The starting design is a 118-residue nanobody that sits against a helical surface of its target, 50S ribosomal protein L29 from Thermococcus.

Target sequence: MENLKLIQKKLEVVKKHKELLMLEEAKLIRMMYQRKAGVSKKLAVVKREKFMALAQEAKLLRILKQNGYPAV

Starting nanobody: QVQLQESGGGLVQPGGSLRLSCAASGFTSSNYYMSWVRQAPGEGREWVSSIRWSSGSTYYADSVKGRFTIARDNVKNTLYLLMDSLKSDDTAVYYCARYDFGTPEVSWGQGTQVTVSS

This is the structural model for those sequences.
Amino acid sequence: MENLKLIQKKLEVVKKHKELLMLEEAKLIRMMYQRKAGVSKKLAVVKREKFMALAQEAKLLRILKQNGYPAV
Amino acid sequence: QVQLQESGGGLVQPGGSLRLSCAASGFTSSNYYMSWVRQAPGEGREWVSSIRWSSGSTYYADSVKGRFTIARDNVKNTLYLLMDSLKSDDTAVYYCARYDFGTPEVSWGQGTQVTVSS
Repeated sequence: MENLKLIQKKLEVVKKHKELLMLEEAKLIRMMYQRKAGVSKKLAVVKREKFMALAQEAKLLRILKQNGYPAV
Repeated sequence: QVQLQESGGGLVQPGGSLRLSCAASGFTSSNYYMSWVRQAPGEGREWVSSIRWSSGSTYYADSVKGRFTIARDNVKNTLYLLMDSLKSDDTAVYYCARYDFGTPEVSWGQGTQVTVSS
């Protein structure tokens, strides 16, 4: 099947960057409360990127679970 | 496909400095993070730093804040890690990684050894 160690390495990177995207999203939401210009478009991009990272995380976790590995 | 090649590692005394490089080759876009991840012998992998390539926004682990600086060179398509005030705890293999949001793909380099020893 797939190299499970490589899948774990990929999952670690995806999880970390999902966290960074959540921090970016939170910062943009705060800027929106402060009524700063140009935030809405940036927030939409970051939300889409976060969704893609969540989907990739779920895919990699399914592969690990199907092969008897615990979630990381 | 993206290939990553680290260099610049070596042996250095505590308090010393090093600059690591990660040259990227292959198709590139602006919609990705690049990161440094390190692994000491017998340890798990530890995230060190990331940069969002398009904006230049930088992020650091608490263990390296104030001592390490991540930087990019868009023209050379090269990632740097400037390491100052090195400690024995910084001894590890340092890997460069790239996460492209669109494909999505994760690329991982072969690593460069950093050894901090007196």

Residues are numbered sequentially along each chain, not by an antibody scheme. Every structure and change in binding described here is computed, and none is measured.

The target's H17 lies at the heart of the site, where the binder's S35 and S50 hydrogen-bond to it and Y33 and Y99 rest against it. Y33 also covers target L20 and L21, and both Y33 and binder Y59 hydrogen-bond to target E24. Binder R52 forms salt bridges with target E24 and E49. In CDR3, F101 meets target L21 and E49, P104 meets target Q56, and V106 meets target K10 and V13. The framework takes part too, with R45, W47 and W108 lying along the target's K9, E12, V13 and K16. Each round makes one mutation in the incumbent, the best design so far.

Round 1 concerns S35D, in CDR1, and predicted binding worsens sharply. The serine hydrogen-bonds to target H17, whereas the aspartate variant cannot be placed reliably on the target. Aspartate can pair with histidine in principle, but burying its charge near the nonpolar target V13 may cost more than such a bond returns. The starting design remains the incumbent.

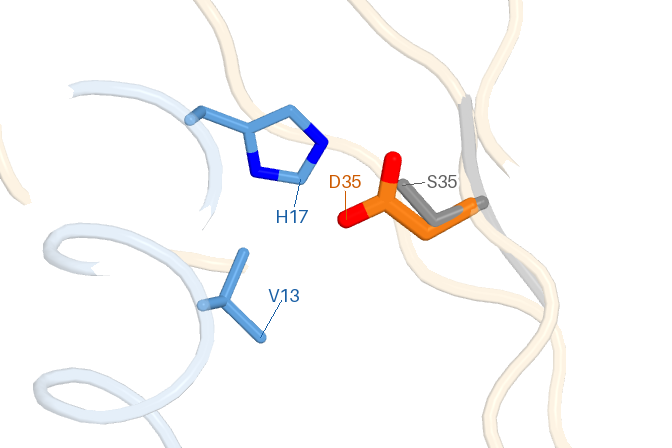
S35D laid onto the earlier pose, with the old side chain gray, the new one orange, and target V13 and H17 blue. The close-ups each come from a single predicted structure, whose polar contacts are dashed; some don't hold up in repeat predictions, and the text doesn't count them.

In round 2, P104A, placed in the incumbent's CDR3, shifts predicted binding favorably. Proline only rests against target Q56, while alanine keeps that contact and adds a backbone hydrogen bond to it. Proline's ring restricts the backbone and leaves it without an amide hydrogen, so removing the ring plausibly frees the loop to make the bond. P104A is carried forward.

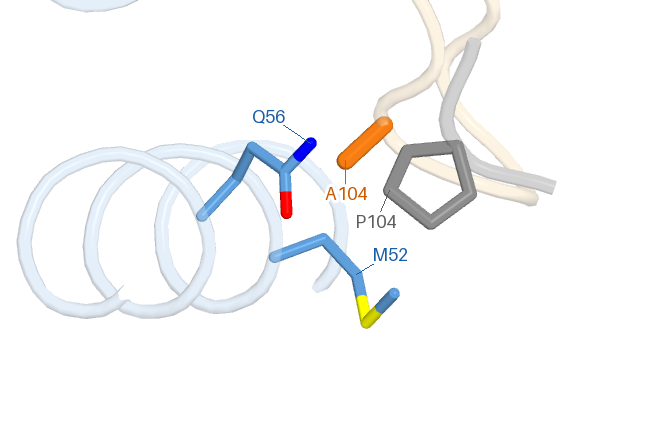
P104A beside target M52 and Q56.

Round 3 tries S50G in CDR2, and versus the incumbent this variant is predicted to be much the weaker binder. The hydrogen bond to target H17 disappears, glycine makes no lasting contact, and binder Y33 loses its contact with target L21. The serine may therefore help to support its neighbors as well as touching the target itself.

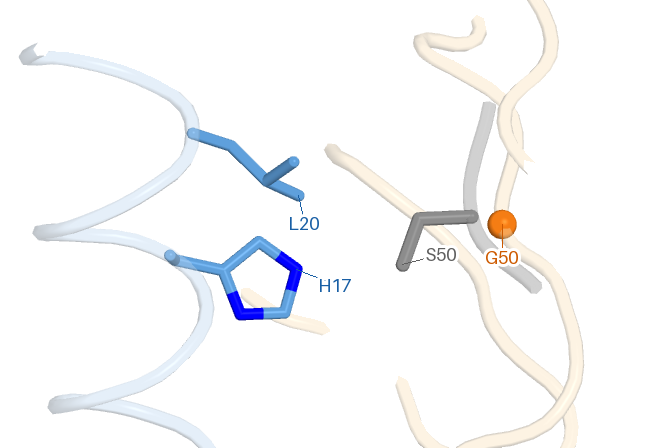
S50G beside target H17 and L20.

The S57T variant of round 4 is expected to gain affinity for the target. Neither serine nor threonine at this CDR2 position stays in touch with the target, so the contacts do not explain the gain. Threonine's branched side chain might steady the loop, though that is conjecture. S57T joins P104A in the incumbent.

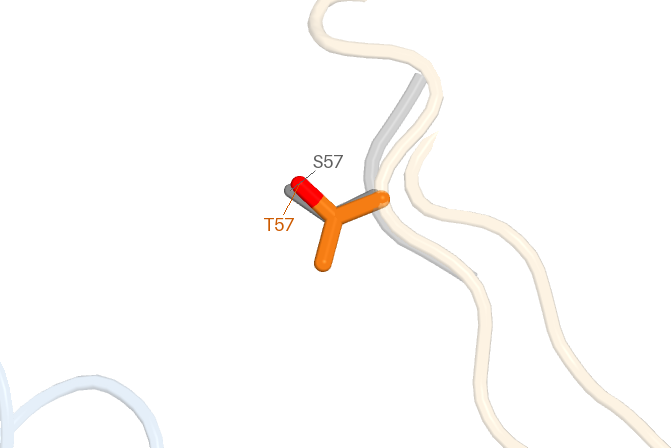
S57T, with no target residue near enough to be drawn.

Round 5 brings S50R, which for predicted binding is severely detrimental. A compact hydrogen-bond partner for target H17 becomes a long, positively charged side chain, and no dependable bound arrangement emerges. Arginine is probably too large for the space beside target H17 and L20, even with the acidic E24 farther along that helix.

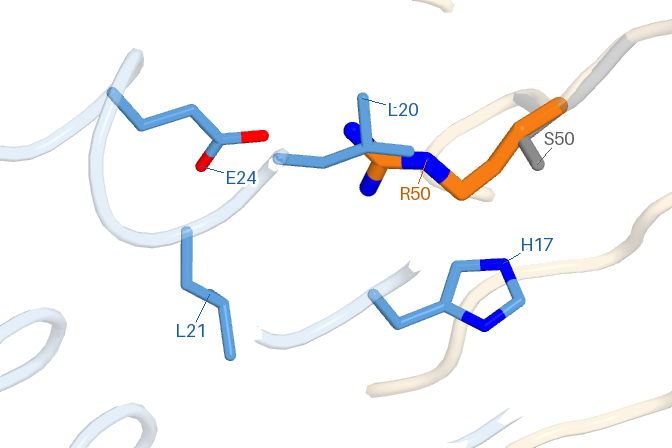
S50R laid onto the earlier pose, with target H17, L20, L21 and E24.

In round 6 it is R52Y, in CDR2, that is tested, and modelled binding worsens greatly. Arginine bridges two target carboxylates, E24 and E49, and with tyrosine the nanobody's position becomes uncertain. A neutral ring can replace neither salt bridge, which suggests that this acidic patch needs a positive partner.

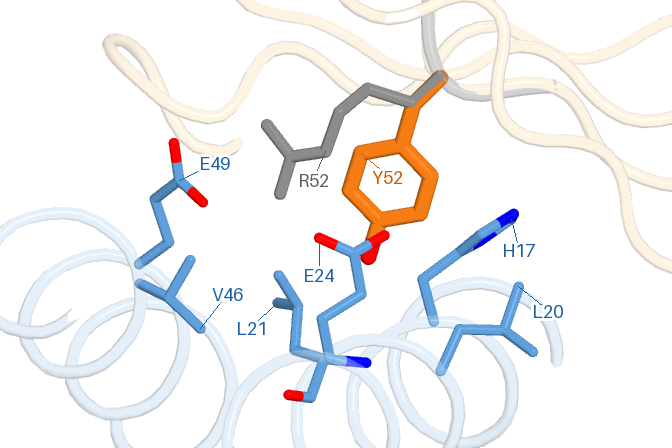
R52Y laid onto the earlier pose, with nearby target residues including E24, V46 and E49.

A104Y, introduced into the incumbent in round 7, shifts predicted binding very unfavorably. Tyrosine keeps both the packing and the backbone hydrogen bond with target Q56, and also reaches target M52. Elsewhere, binder W47 gains contact with target L20, and binder Y99 with target V13 and A53. These additions do not account for the loss. The large ring may impose strain, and a design that touches more of the target need not fare better.

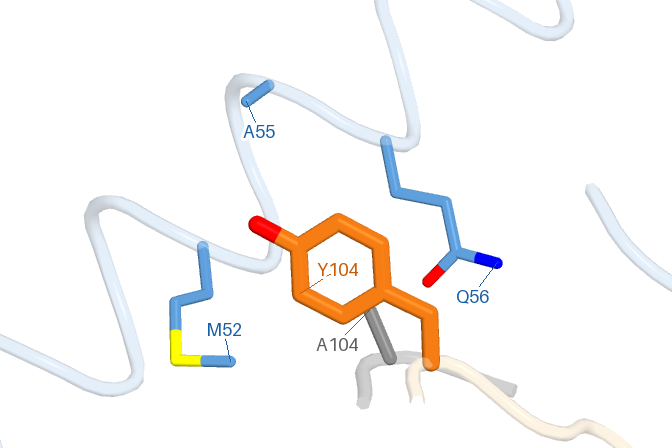
A104Y beside target M52, A55 and Q56.

Round 8 makes Y99V in CDR3, and next to the incumbent this is computed to be a far weaker binder. Tyrosine spans target V14 and H17, but the shorter valine reaches only H17. Binder A104 also loses its backbone hydrogen bond to target Q56. A large ring here seems both to cover the helix and to hold the loop in place.

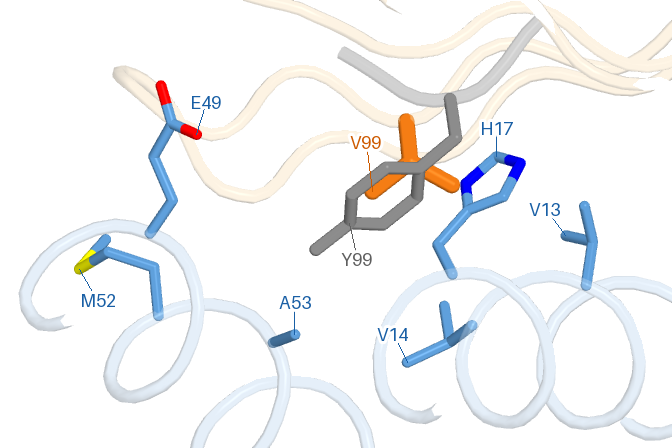
Y99V among target residues including V13, V14, H17 and A53.

The Y33P variant of round 9 is expected to lose a great deal of affinity. This CDR1 tyrosine lies across target H17, L20 and L21 and hydrogen-bonds to E24, and the proline variant finds no convincing fit. Proline offers neither an aromatic face nor a hydroxyl, and it may distort the backbone as well.

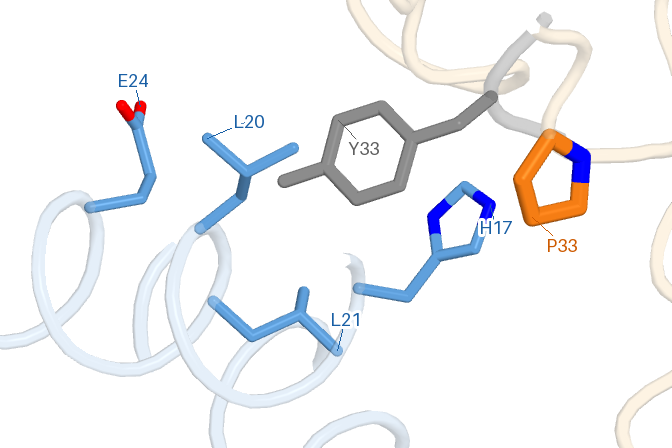
Y33P beside target H17, L20, L21 and E24.

In round 10, S50Y is strongly detrimental to modelled binding. The ring presses against target H17 and L20, and binder Y99 picks up target V13. However, H17 loses its hydrogen bonds to both binder position 50 and binder S35. The likely reading is that a bulky residue disturbs the polar arrangement around the histidine, and the added packing does not compensate.

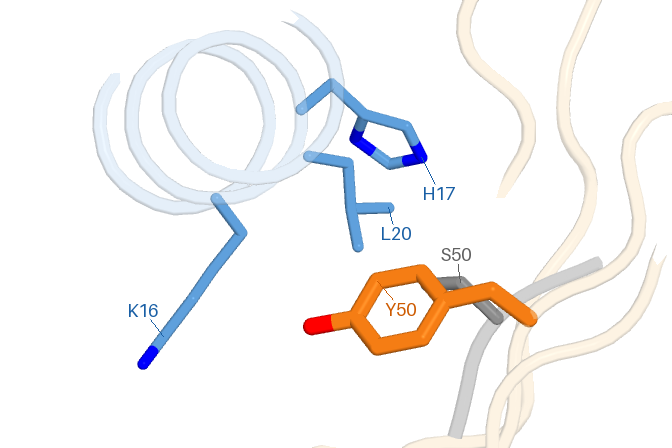
S50Y beside target K16, H17 and L20.

Round 11 turns to Y59F, in CDR2, and predicted binding improves. Removing the hydroxyl gives up a hydrogen bond to target E24, but the ring still lies against target L20 and E24 and now reaches L23. Binder W47 gains contact with target L20, and binder E105 forms a salt bridge with target K10. A wholly nonpolar ring plausibly suits the two leucines better, while E24 still has the binder's Y33 and R52 as partners. The incumbent now carries P104A, S57T and Y59F.

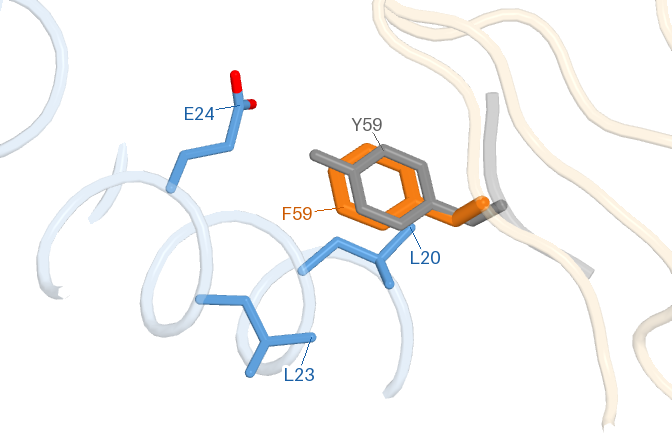
Y59F beside target L20, L23 and E24.

N31R, placed in the incumbent's CDR1 in round 12, leaves predicted binding about where it was. Asparagine only grazes target E49, whereas arginine forms a salt bridge with it. That glutamate already pairs with binder R52, and a second bridge may scarcely repay the cost of ordering a flexible side chain and shedding its water. The mutation is not kept.

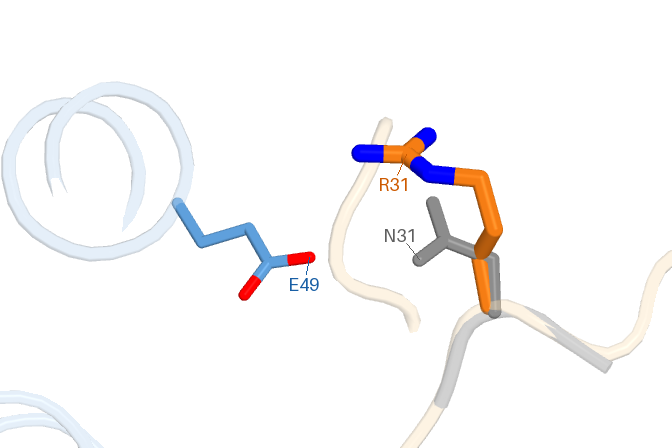
N31R beside target E49.

Round 13 tests F101P in CDR3, and versus the incumbent the variant is predicted to be about as good a binder. Proline stays against target E49 but lets go of L21. Binder N31 gains a hydrogen bond to E49, and binder Y99 reaches target V13. Meanwhile, binder S50 loses its bond to target H17, and binder R52 loses its packing against target E24. Gains and losses appear to cancel, and F101 stays.

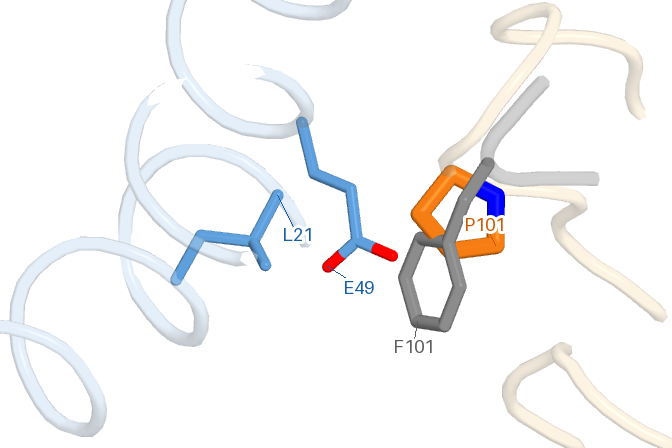
F101P beside target L21 and E49.

The N31K variant of round 14 is expected to keep roughly the incumbent's affinity. Where asparagine brushes target E49, lysine makes no persistent contact. Since arginine with a salt bridge and lysine without one fare alike, this position seems to contribute little. The incumbent retains N31.

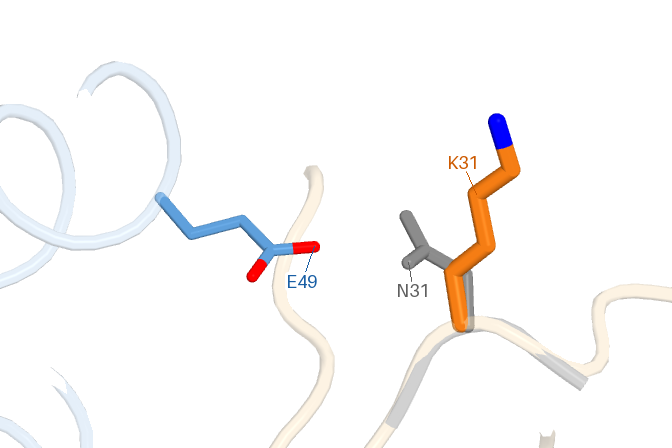
N31K beside target E49.

Round 15 introduces Y33L, which for computed binding is highly detrimental. In place of tyrosine's contacts with target H17, L20, L21 and E24, there is no well-defined complex. Leucine is hydrophobic and much easier on the backbone than proline, so nonpolar character alone appears insufficient. The flat ring, its hydroxyl or both probably matter.

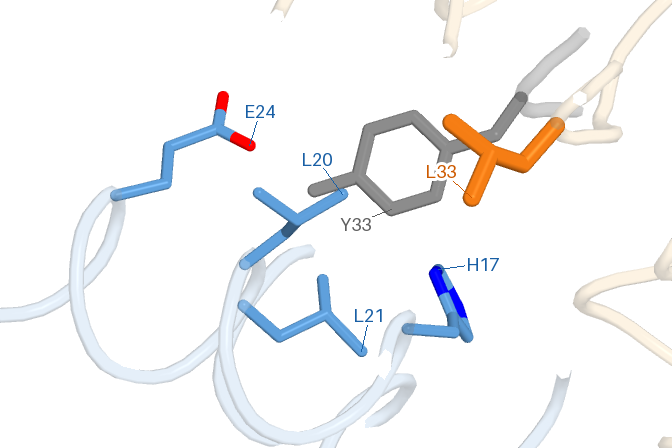
Y33L beside target H17, L20, L21 and E24.

In round 16 the mutation is Y99W, and predicted binding holds. Tryptophan keeps target V14 and H17, extends to V13, L21, A53 and Q56, and hydrogen-bonds to Q56. Binder F101 adds a backbone bond to that glutamine, and binder S50 settles against H17. Binder Y33, however, loses its contacts with target L20 and L21 and switches its hydrogen bond from target E24 to E49. The larger ring seems to gain ground at its neighbor's expense, and Y99 is retained.

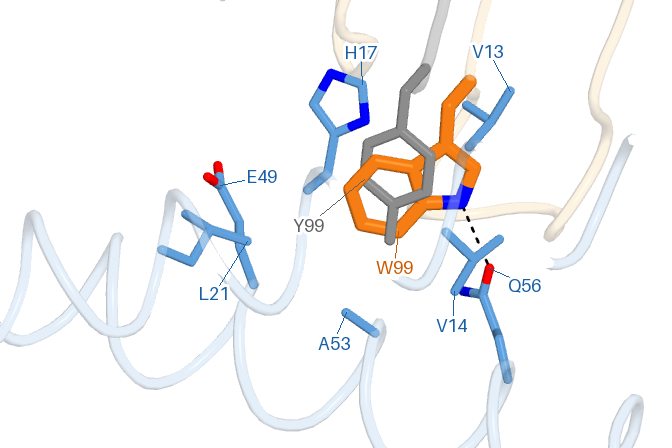
Y99W among target residues including V14, H17, L21, A53 and Q56.

Y33K, put into the incumbent in round 17, shifts modelled binding far in the unfavorable direction. The ring that covers target H17, L20 and L21 is gone, and the variant has no trustworthy placement. Lysine could in principle pair with target E24, but a flexible, charged chain is probably a poor substitute for a ring beside two leucines.

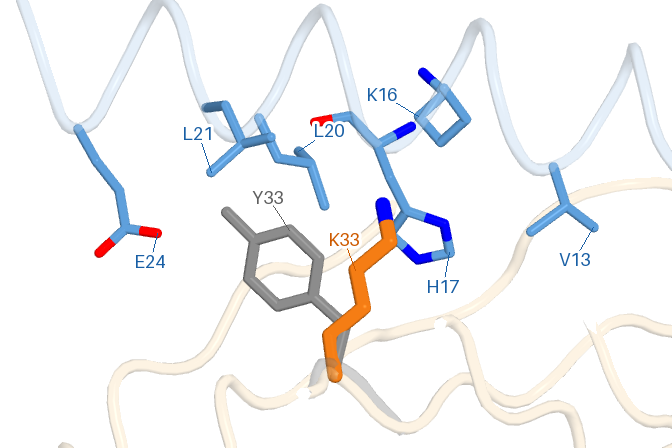
Y33K laid onto the earlier pose, with target residues including H17, L20, L21 and E24.

Round 18 makes S50T, and compared with the incumbent this variant is predicted to bind about equally well. Threonine trades the hydrogen bond to target H17 for contact with target L20, so that bond is evidently replaceable. Taken with glycine, arginine and tyrosine, the result suggests that position 50 needs a side chain, but a small one. The incumbent keeps its serine.

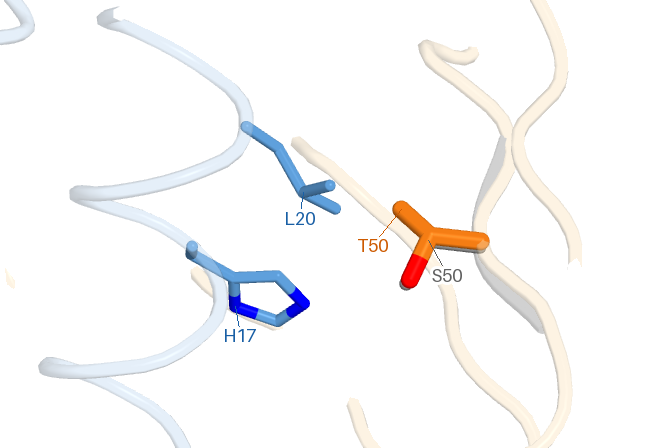
S50T beside target H17 and L20.

The best design overall carries P104A, S57T and Y59F. It is predicted to bind far better than the starting nanobody, and its interface is modelled with confidence.

Final nanobody: QVQLQESGGGLVQPGGSLRLSCAASGFTSSNYYMSWVRQAPGEGREWVSSIRWSSGTTFYADSVKGRFTIARDNVKNTLYLLMDSLKSDDTAVYYCARYDFGTAEVSWGQGTQVTVSS

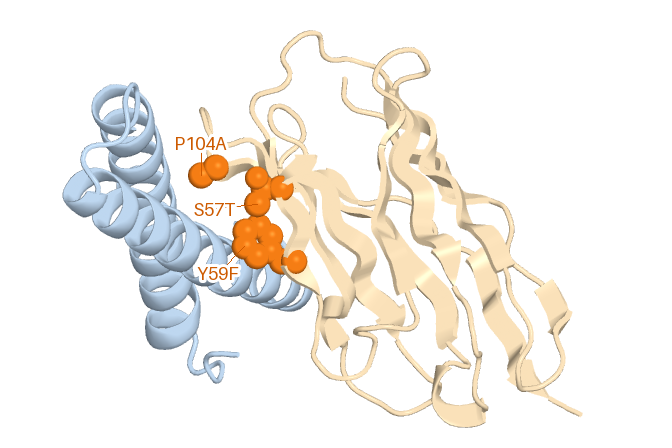
The final complex, with the target pale blue, the binder pale orange, and the side chains changed by P104A, S57T and Y59F as orange spheres.

Against this target, the predictions favor a binder that surrounds target H17 with small neutral side chains and covers the neighboring nonpolar surface with aromatic rings. On the binder, that means serine at 35, serine or threonine at 50, tyrosine at 33, and tyrosine or tryptophan at 99. Phenylalanine at 59 suits target L20 and L23, and arginine at 52 answers the charges of target E24 and E49. Alanine at 104 allows a backbone bond to target Q56 without adding bulk, and threonine is preferred at 57 for reasons the contacts leave open. The binder's R45, W47, E105, V106 and W108 complete the interface, though no mutation tests them, while positions 31 and 101 tolerate the changes tried without benefiting.

The predictions argue against aspartate at 35, glycine or a bulky residue at 50, and tyrosine at 52 or 104, as well as against giving up the ring at 33 or 99. Extra contacts alone are a poor guide, and the favored mutations are small ones that leave the arrangement around target H17 intact.